# Side-chain requirements of a minibinder against an HxlR family regulator

A protein surface that mixes charged and nonpolar groups poses a double problem: a binder must cover the nonpolar patches while compensating the charges it withdraws from water. The site examined here, on a DNA-binding HxlR family transcriptional regulator from Crossiella, set arginines and acidic residues beside hydrophobic side chains.

The target sequence, possibly a single domain, was: MDQITPYCPQFQDAMEVLGRRWTGAIVRAMLAGRTRFSELTETIPDLTDRLLSIRLKELESEGIVTRHVEPTRPVRIEYRLTDKGRELADVVILLGDWAHRHAPPEVQAQYAAMKAAQAASEAAARSAESATAAPVNQT

The starting design, a helical minibinder of 93 residues, was: SARKREIRNLAKDYFFYALSEADKYDPDSEEDREKARELFSDIIEYVFEEGGLDDEELKEAVREAMFNFKLTGDDEYFFLVEYYIPVLVGMVN

In silico complex, binder last:
Amino acid sequence: MDQITPYCPQFQDAMEVLGRRWTGAIVRAMLAGRTRFSELTETIPDLTDRLLSIRLKELESEGIVTRHVEPTRPVRIEYRLTDKGRELADVVILLGDWAHRHAPPEVQAQYAAMKAAQAASEAAARSAESATAAPVNQT
Amino acid sequence: SARKREIRNLAKDYFFYALSEADKYDPDSEEDREKARELFSDIIEYVFEEGGLDDEELKEAVREAMFNFKLTGDDEYFFLVEYYIPVLVGMVN
């Protein structure tokens, strides 16, 4: 963007959707692979069931999220980002990076430690995955 | 246990999906009540059978809540769990 105009209605419209409480956190959790209603409330502290229901309905109406119904017994429900929703990945990442750069030093250190622990956990999971082929089958 | 957590998570996932669908239904329409019965039937049966929910007090509380919903029709109850599930459970019968 070579020049920023003083006001852009399309930018304002996007911010009125994405700027609602918890919307950014919900999209971030979904980019990280959370698809179930219960996973989202588990992942995001203080997000109530009522508010999540409202936000998902709004995100569906905006074409950012779609609902997938798997015909199992019982029926299983996943909320997935659409192609439009997945295009927000860079926005979410850059906003997160900006927020972390301006956080207090102790918060930055906590975040770095958390990322290191997550990376170690994922590396351990890759090693275990190569050693096992779905050993647990819940029926 | 892990099985109880999975049952609760599946019930929660399905309940909020079903609640969103049931908002489209007219509770005074017999056709819409039958659709609601079908919509909630699978999760109610799953929860009672797999969750070991053999509590007669719970069943009576659910029945009573459904009866109150039918009598009041009060849409200020946004706590959809307590309002729609009991009504739709009764419609299964």
């Amino acid at each position: 963007m070579d020049q920023i105009t003083p006001y852009c209605p399309q930018f304002q419209d996007a911010m009125e959707v994405l700027g609602r409480r918890w919307t950014g956190a919900i999209v971030r959790a979904m980019l990280a692979g959370r698809t179930r209603f219960s996973e989202l409330t588990e992942t995001i502290p203080d997000l109530t069931d009522r508010l999540l229901s409202i936000r998902l309905k709004e995100l569906e109406s905006e074409g950012i999220v779609t609902r997938h119904v798997e015909p199992t017994r019982p029926v299983r429900i996943e909320y997935r980002l659409t192609d439009k929703g997945r295009e927000l990945a860079d926005v979410v990442i850059l906003l997160g990076d900006w927020a972390h750069r301006h956080a207090p030093p102790e918060v930055q250190a906590q975040y770095a430690a958390m990322k290191a622990a997550q990376a170690a956990s994922e590396a351990a999971a890759r090693s275990a995955e190569s050693a096992t082929a779905a050993p647990v089958n819940q029926t | 246990s892990a099985r109880k957590r999975e049952i609760r998570n599946l019930a929660k996932d399905y309940f909020f999906y079903a609640l969103s669908e049931a908002d489209k239904y007219d509770p005074d329409s017999e056709e819409d009540r039958e659709k609601a019965r079908e919509l909630f039937s699978d999760i109610i049966e799953y929860v009672f059978e797999e969750g070991g929910l053999d509590d007669e007090e719970l069943k009576e509380a659910v029945r009573e809540a459904m009866f109150n919903f039918k009598l009041t029709g009060d849409d200020e109850y946004f706590f959809l769990v307590e309002y729609y599930i009991p009504v739709l459970v009764g419609m299964v019968n």

All structures and binding outcomes were predictions from modelled interfaces, not measurements. A script chose the substitutions and applied them to the best design so far, termed the template. Residues belong to the binder unless assigned to the target.

## 1. E49→S and V62→I

Neither E49 in helix 2 nor V62 in helix 3 had a steady target contact. Together, the substitutions were predicted to enhance binding greatly, and the variant became the template.

The new residues also lacked steady contacts, suggesting an indirect effect that could not be credited to either alone. Elsewhere, R5 and R8 gained salt bridges to target E42, and D13 traded its salt bridge to target R36 for a hydrogen bond to the backbone of target F37. K12 stopped packing against target F37.

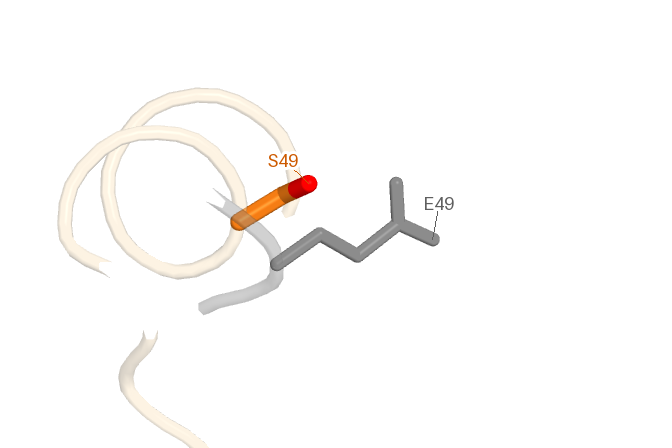
E49→S, with no target residue near enough to draw; close-ups show old side chains in gray, new ones in orange and target residues in blue. Dashes in these pictures mark polar contacts in a single prediction; the text follows the consensus of the predictions, so the two can differ.

## 2. Y17→F

Y17 in helix 1 lay against target R67, V69, V75 and I77. According to the model, phenylalanine probably lowered affinity sharply, and the template was kept.

F17 touched the same residues, although F69 lost contact with target R50. The local contacts did not explain so large a penalty for removing a hydroxyl.

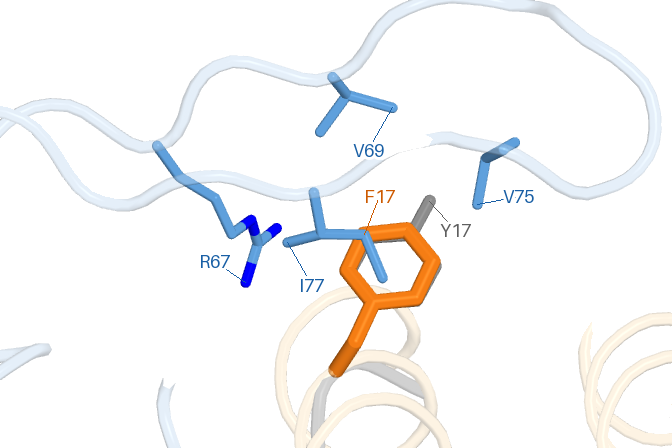
Y17→F beside target R67, V69, V75 and I77.

## 3. D23→E

D23 in helix 1 formed a salt bridge with target K57. Glutamate greatly weakened predicted affinity and was not adopted.

The variant could not be placed reliably on the target. Since charge was conserved, the extra methylene may have mispositioned the carboxylate.

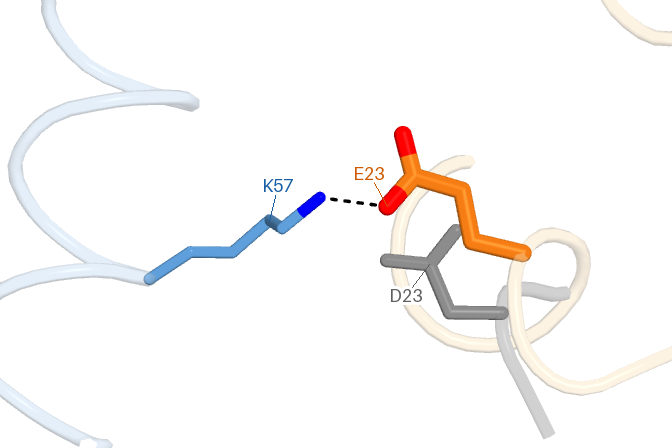
D23→E with target K57.

## 4. D13→L and F16→L

In helix 1, D13 touched target R36 and hydrogen-bonded to the backbone of target F37 and S38 and to that serine's side chain. F16 rested on target F37 and D49. The computed verdict on the pair was strongly destabilizing for binding, so the template stood.

No dependable pose emerged. Leucine offers neither a carboxylate nor an aromatic face, and either loss could have been responsible.

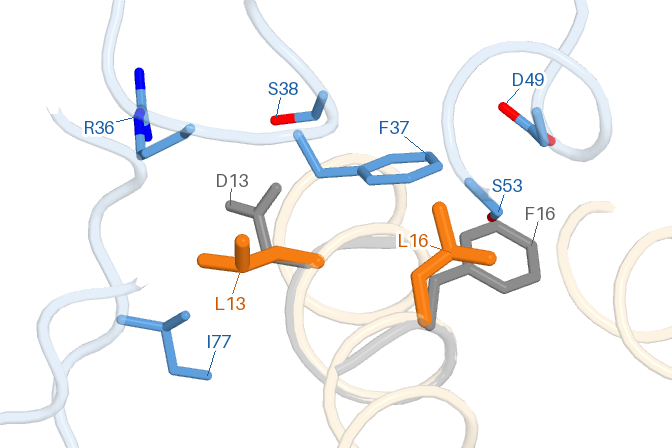
D13→L and F16→L, laid onto the template's pose, with target R36, F37, S38 and D49.

## 5. Y14→F and F78→E

Y14 in helix 1 touched target V75 and I77 and hydrogen-bonded to that valine's backbone, while F78 in helix 4 covered target D49, R50 and S53. The prediction was much reduced binding, and neither substitution was kept.

The binding geometry was uncertain. Removing the hydroxyl, or replacing a ring with an acid near target D49, could each have contributed.

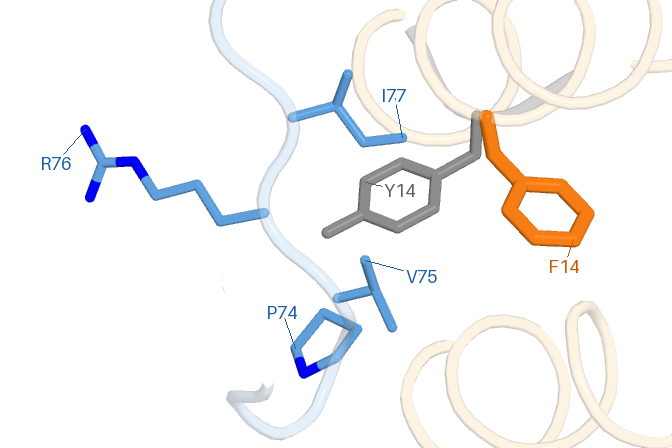
Y14→F beside target P74, V75, R76 and I77.

## 6. Y14→E

Here Y14, the partner of target V75 and I77, was replaced alone. In the model, glutamate probably lowered affinity severely, leaving the template unchanged.

No trustworthy complex was obtained. A charged side chain was presumably a poor match for nonpolar residues that had accommodated a ring.

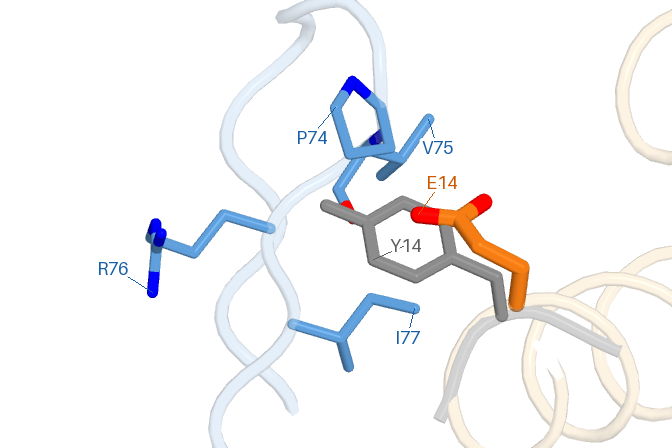
Y14→E beside target P74, V75, R76 and I77.

## 7. F69→N

F69 in helix 3 packed against target R50. Asparagine weakened computed affinity markedly and was set aside.

The model settled on no convincing arrangement. Arginine's flat guanidinium and aliphatic stem both pair well with aromatic rings, whose surface a small amide probably could not replace.

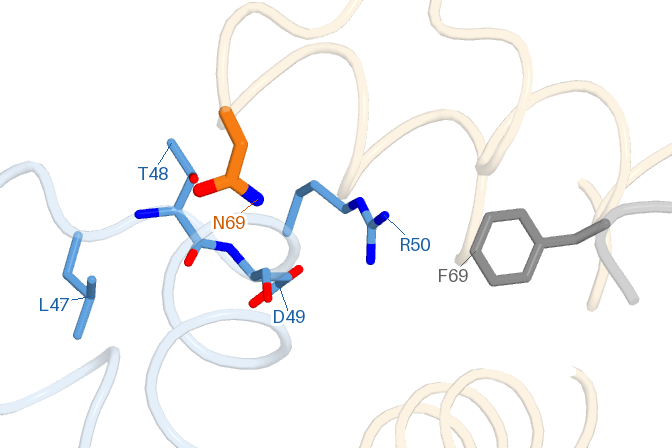
F69→N, superimposed on the template's pose, with target L47, T48, D49 and R50.

## 8. K12→H and Y46→F

K12 in helix 1 touched target S38, hydrogen-bonded to target T41 and formed a salt bridge with target D49. Y46 in helix 2 rested on target P74. The pair was judged highly destabilizing for modelled binding and was dropped.

The new contacts could not be assigned. Histidine, shorter and mostly neutral, would probably forfeit the salt bridge, although an effect of Y46→F could not be excluded.

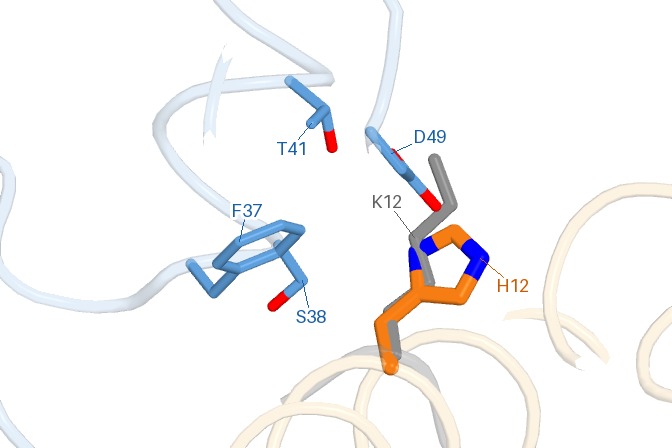
K12→H among target F37, S38, T41 and D49.

## 9. Y17→T and E21→Y

Y17 covered target R67, V69, V75 and I77, and E21, a turn further along helix 1, formed a salt bridge with the same arginine. Binding was predicted to fall steeply, and the template was retained.

The variant lacked a reliable pose. Reduced nonpolar coverage and the loss of a complementary charge were both plausible causes.

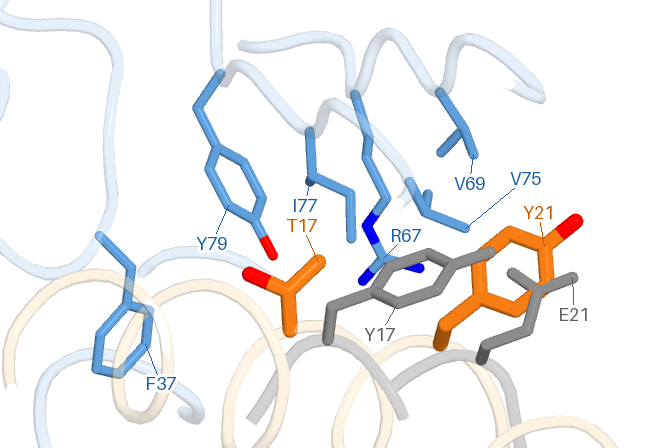
Y17→T and E21→Y with target F37, R67, V69, V75, I77 and Y79.

## 10. D13→L and K24→F

D13 touched target R36 and hydrogen-bonded to target F37 and S38, whereas K24 in helix 1 held a like charge near target R67. By the model's estimate, the pair probably lowered affinity greatly, and it was not carried forward.

Placement on the target was again doubtful. Any relief of repulsion may have been outweighed by losing the aspartate's hydrogen bonds, but D13→L was never tested alone.

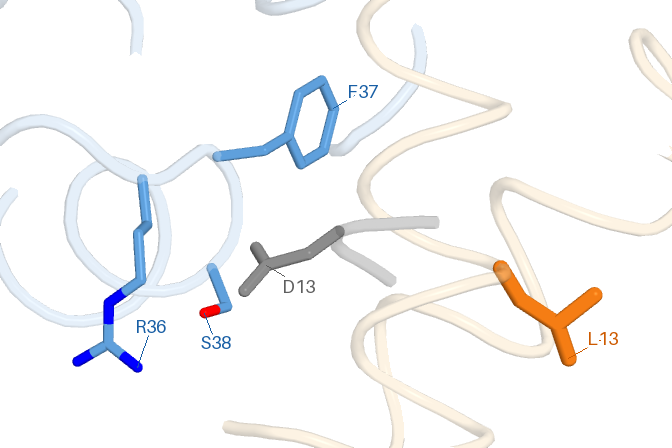
D13→L, overlaid on the template's pose, with target R36, F37 and S38.

## 11. E21→Y

E21, the salt-bridge partner of target R67, was now changed with Y17 intact. Tyrosine weakened expected affinity drastically, and the template stayed.

No well-defined complex resulted. This substitution was thus sufficient for a large penalty on this template, probably because it removed the ion pair.

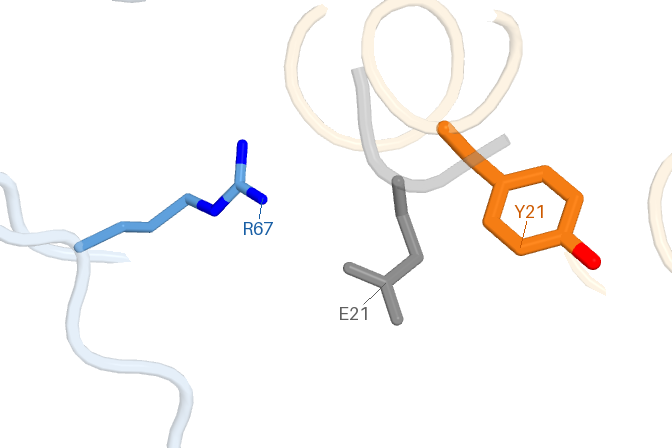
E21→Y with target R67.

## 12. S20→A

S20 in helix 1 hydrogen-bonded to target R67. The computed verdict on alanine was stabilizing for binding, and this variant became the template.

A20 only grazed target R67 and Y79, so the contacts did not explain the gain. Alanine's greater helix propensity and lower desolvation cost may have outweighed the lost hydrogen bond.

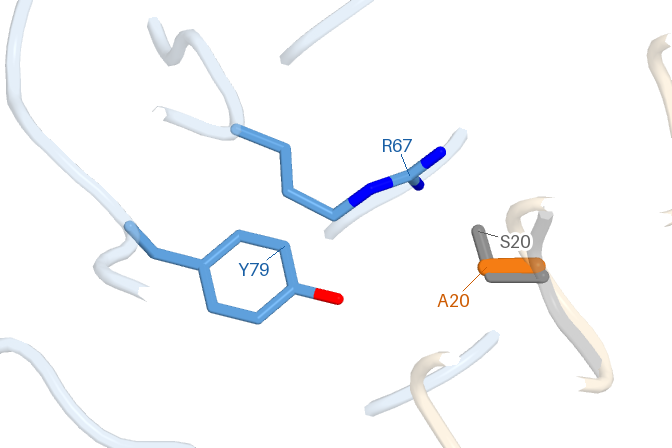
S20→A beside target R67 and Y79.

## 13. F78→L

F78 lay across target D49, R50 and S53. Leucine was predicted to make essentially no difference to binding, and the template kept phenylalanine.

L78 touched only target R50. F69 and D75 stopped packing against that arginine, as did Y17 against target R67. These losses may have been offset as K12 packed against target D49, F16 reached target S53, and E82 hydrogen-bonded to the backbone of target D49.

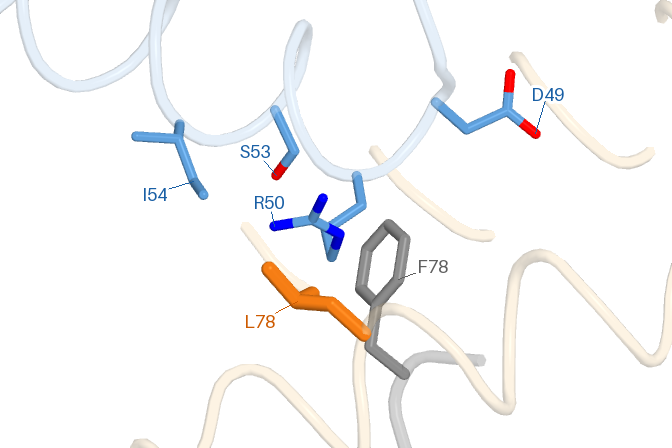
F78→L with target D49, R50, S53 and I54.

## 14. E21→Y and E76→K

E21 still paired with target R67, while E76 in helix 4 had no persistent target contact. According to the model, the substitutions probably lowered affinity, and neither was retained.

Y21 scarcely reached target R67 and K76 found no steady partner, again implicating the lost salt bridge. The penalty was milder than in variant 11, which could have reflected either K76 or the template's A20.

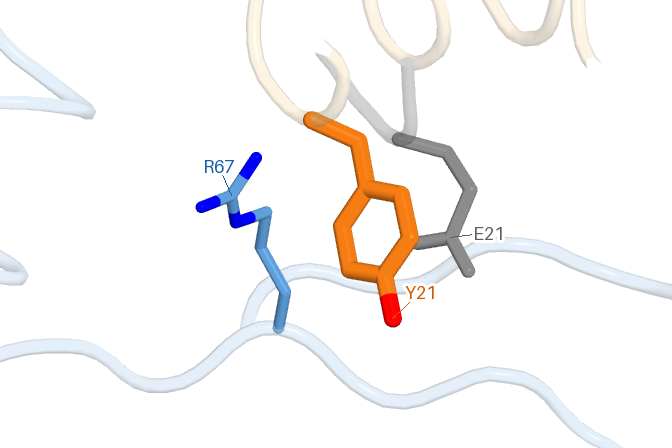
E21→Y beside target R67.

## 15. F69→V

F69 rested against target R50 in this template too. Valine greatly weakened predicted affinity and was rejected.

V69 made no lasting target contact. The R5 salt bridge to target E42, the Y14 hydrogen bond to target V75 and the F78 contact with target D49 also disappeared, although E6 paired with target R36 and K12 touched target F37. Like asparagine, valine was probably too small to replace the ring.

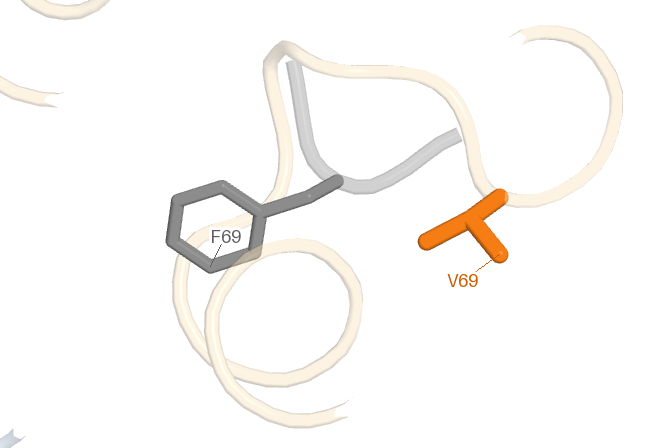
F69→V, with the old binder laid onto the new pose and no target residue close enough to draw.

## 16. Y17→F

In the template carrying A20, Y17 contacted target R67, V69 and I77. The modelled verdict on phenylalanine was neutral for binding, and tyrosine remained.

F17 preserved these contacts, suggesting that the ring sufficed here. Given variant 2, tolerance apparently depended on nearby position 20, although the contacts did not reveal how.

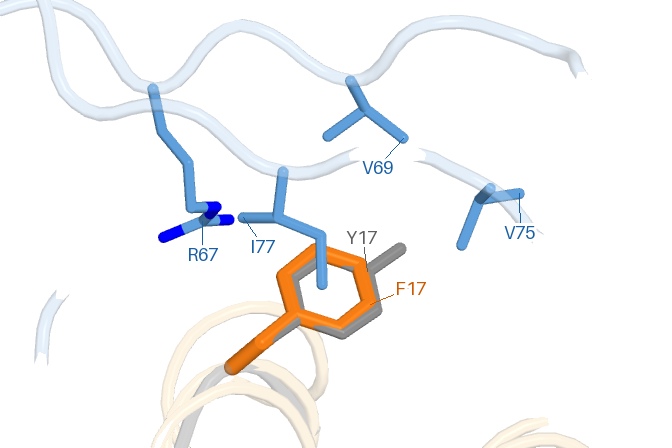
Y17→F with target R67, V69, V75 and I77.

## 17. F16→I and Y46→G

F16 packed against target F37 and D49, and Y46 against target P74. The prediction was greatly reduced binding, so the template was kept.

I16 retained only target F37, and G46 had no steady contact. New packing of L10 against target P74, and of K12 against target F37 and D49, apparently did not compensate. Either missing ring, or a helix loosened by glycine, could have been responsible.

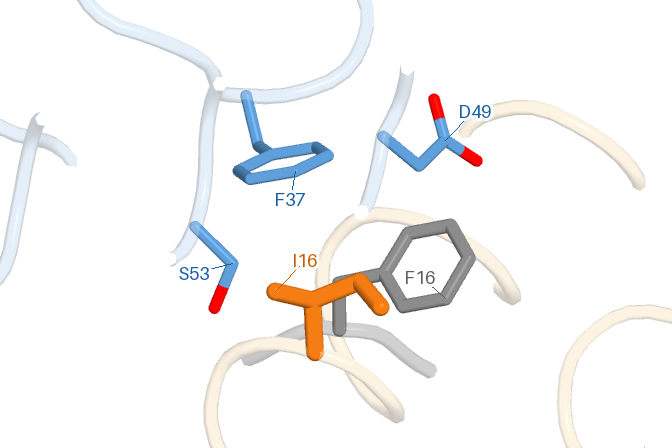
F16→I beside target F37, D49 and S53.

## 18. F16→N

F16, lying on target F37 and D49, was here replaced alone. In the model, asparagine probably lowered affinity sharply, and it was not adopted.

N16 still touched target F37, as K12 now did. However, R5 lost its salt bridge to target E42, Y14 its hydrogen bond to target V75, and F69 its contact with target R50. The large ring may therefore have helped seat the whole interface.

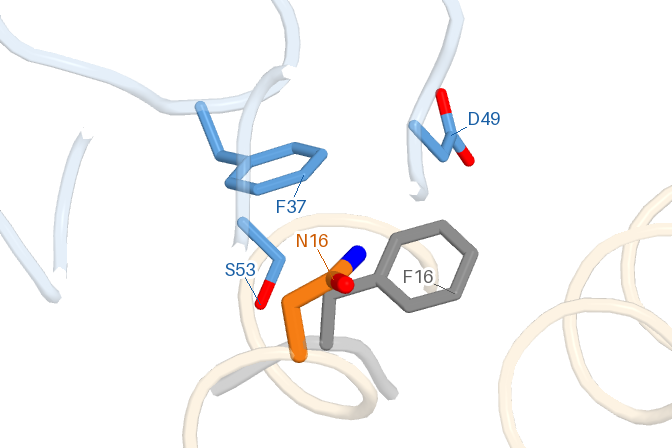
F16→N beside target F37, D49 and S53.

## The resulting design and the target's preferences

The best design overall was variant 12, which carried E49→S, V62→I and S20→A. It had a confidently modelled interface and was predicted to bind far better than the starting design.

Its sequence was: SARKREIRNLAKDYFFYALAEADKYDPDSEEDREKARELFSDIIEYVFSEGGLDDEELKEAIREAMFNFKLTGDDEYFFLVEYYIPVLVGMVN

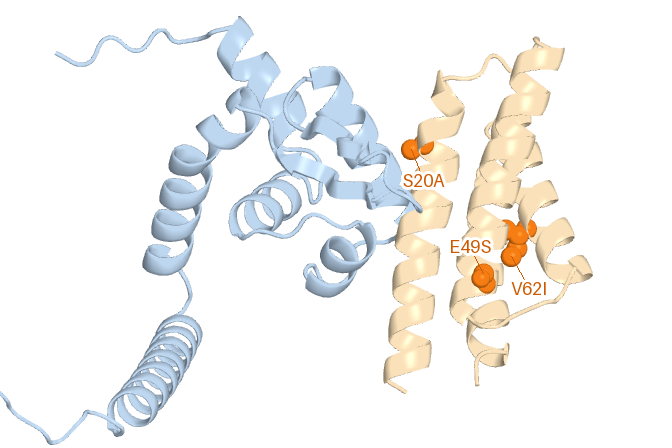
The final complex, with the target in pale blue, the binder in pale orange and side chains differing from the start as orange spheres.

The predictions favored an interface carried mainly by helix 1, with aromatic rings over the target's nonpolar groups: F16 on target F37, Y14 at target V75 and I77, and Y17 across target R67, V69 and I77. Y46 added contact with target P74 from helix 2. Complementary charges surrounded these rings, with R5, K12, E21 and D23 meeting target E42, D49, R67 and K57, respectively, while D13 hydrogen-bonded to target F37 and S38. Positions 12, 13 and 46 were changed only in paired substitutions, so their individual requirements were less certain.

Around target R50, the predictions favored bulky nonpolar side chains, supplied by F69, F78 and F79 alongside a salt bridge from D75. Leucine was tolerated at position 78, and phenylalanine at position 17 only with A20 present. The model disfavored small replacements for F16 or F69, an acid at position 14, loss of the charge at position 21, and even a longer acid at position 23. Its gains came from leaving these contact residues in place, with alanine at position 20 and the combination of S49 and I62 outside the contact surface.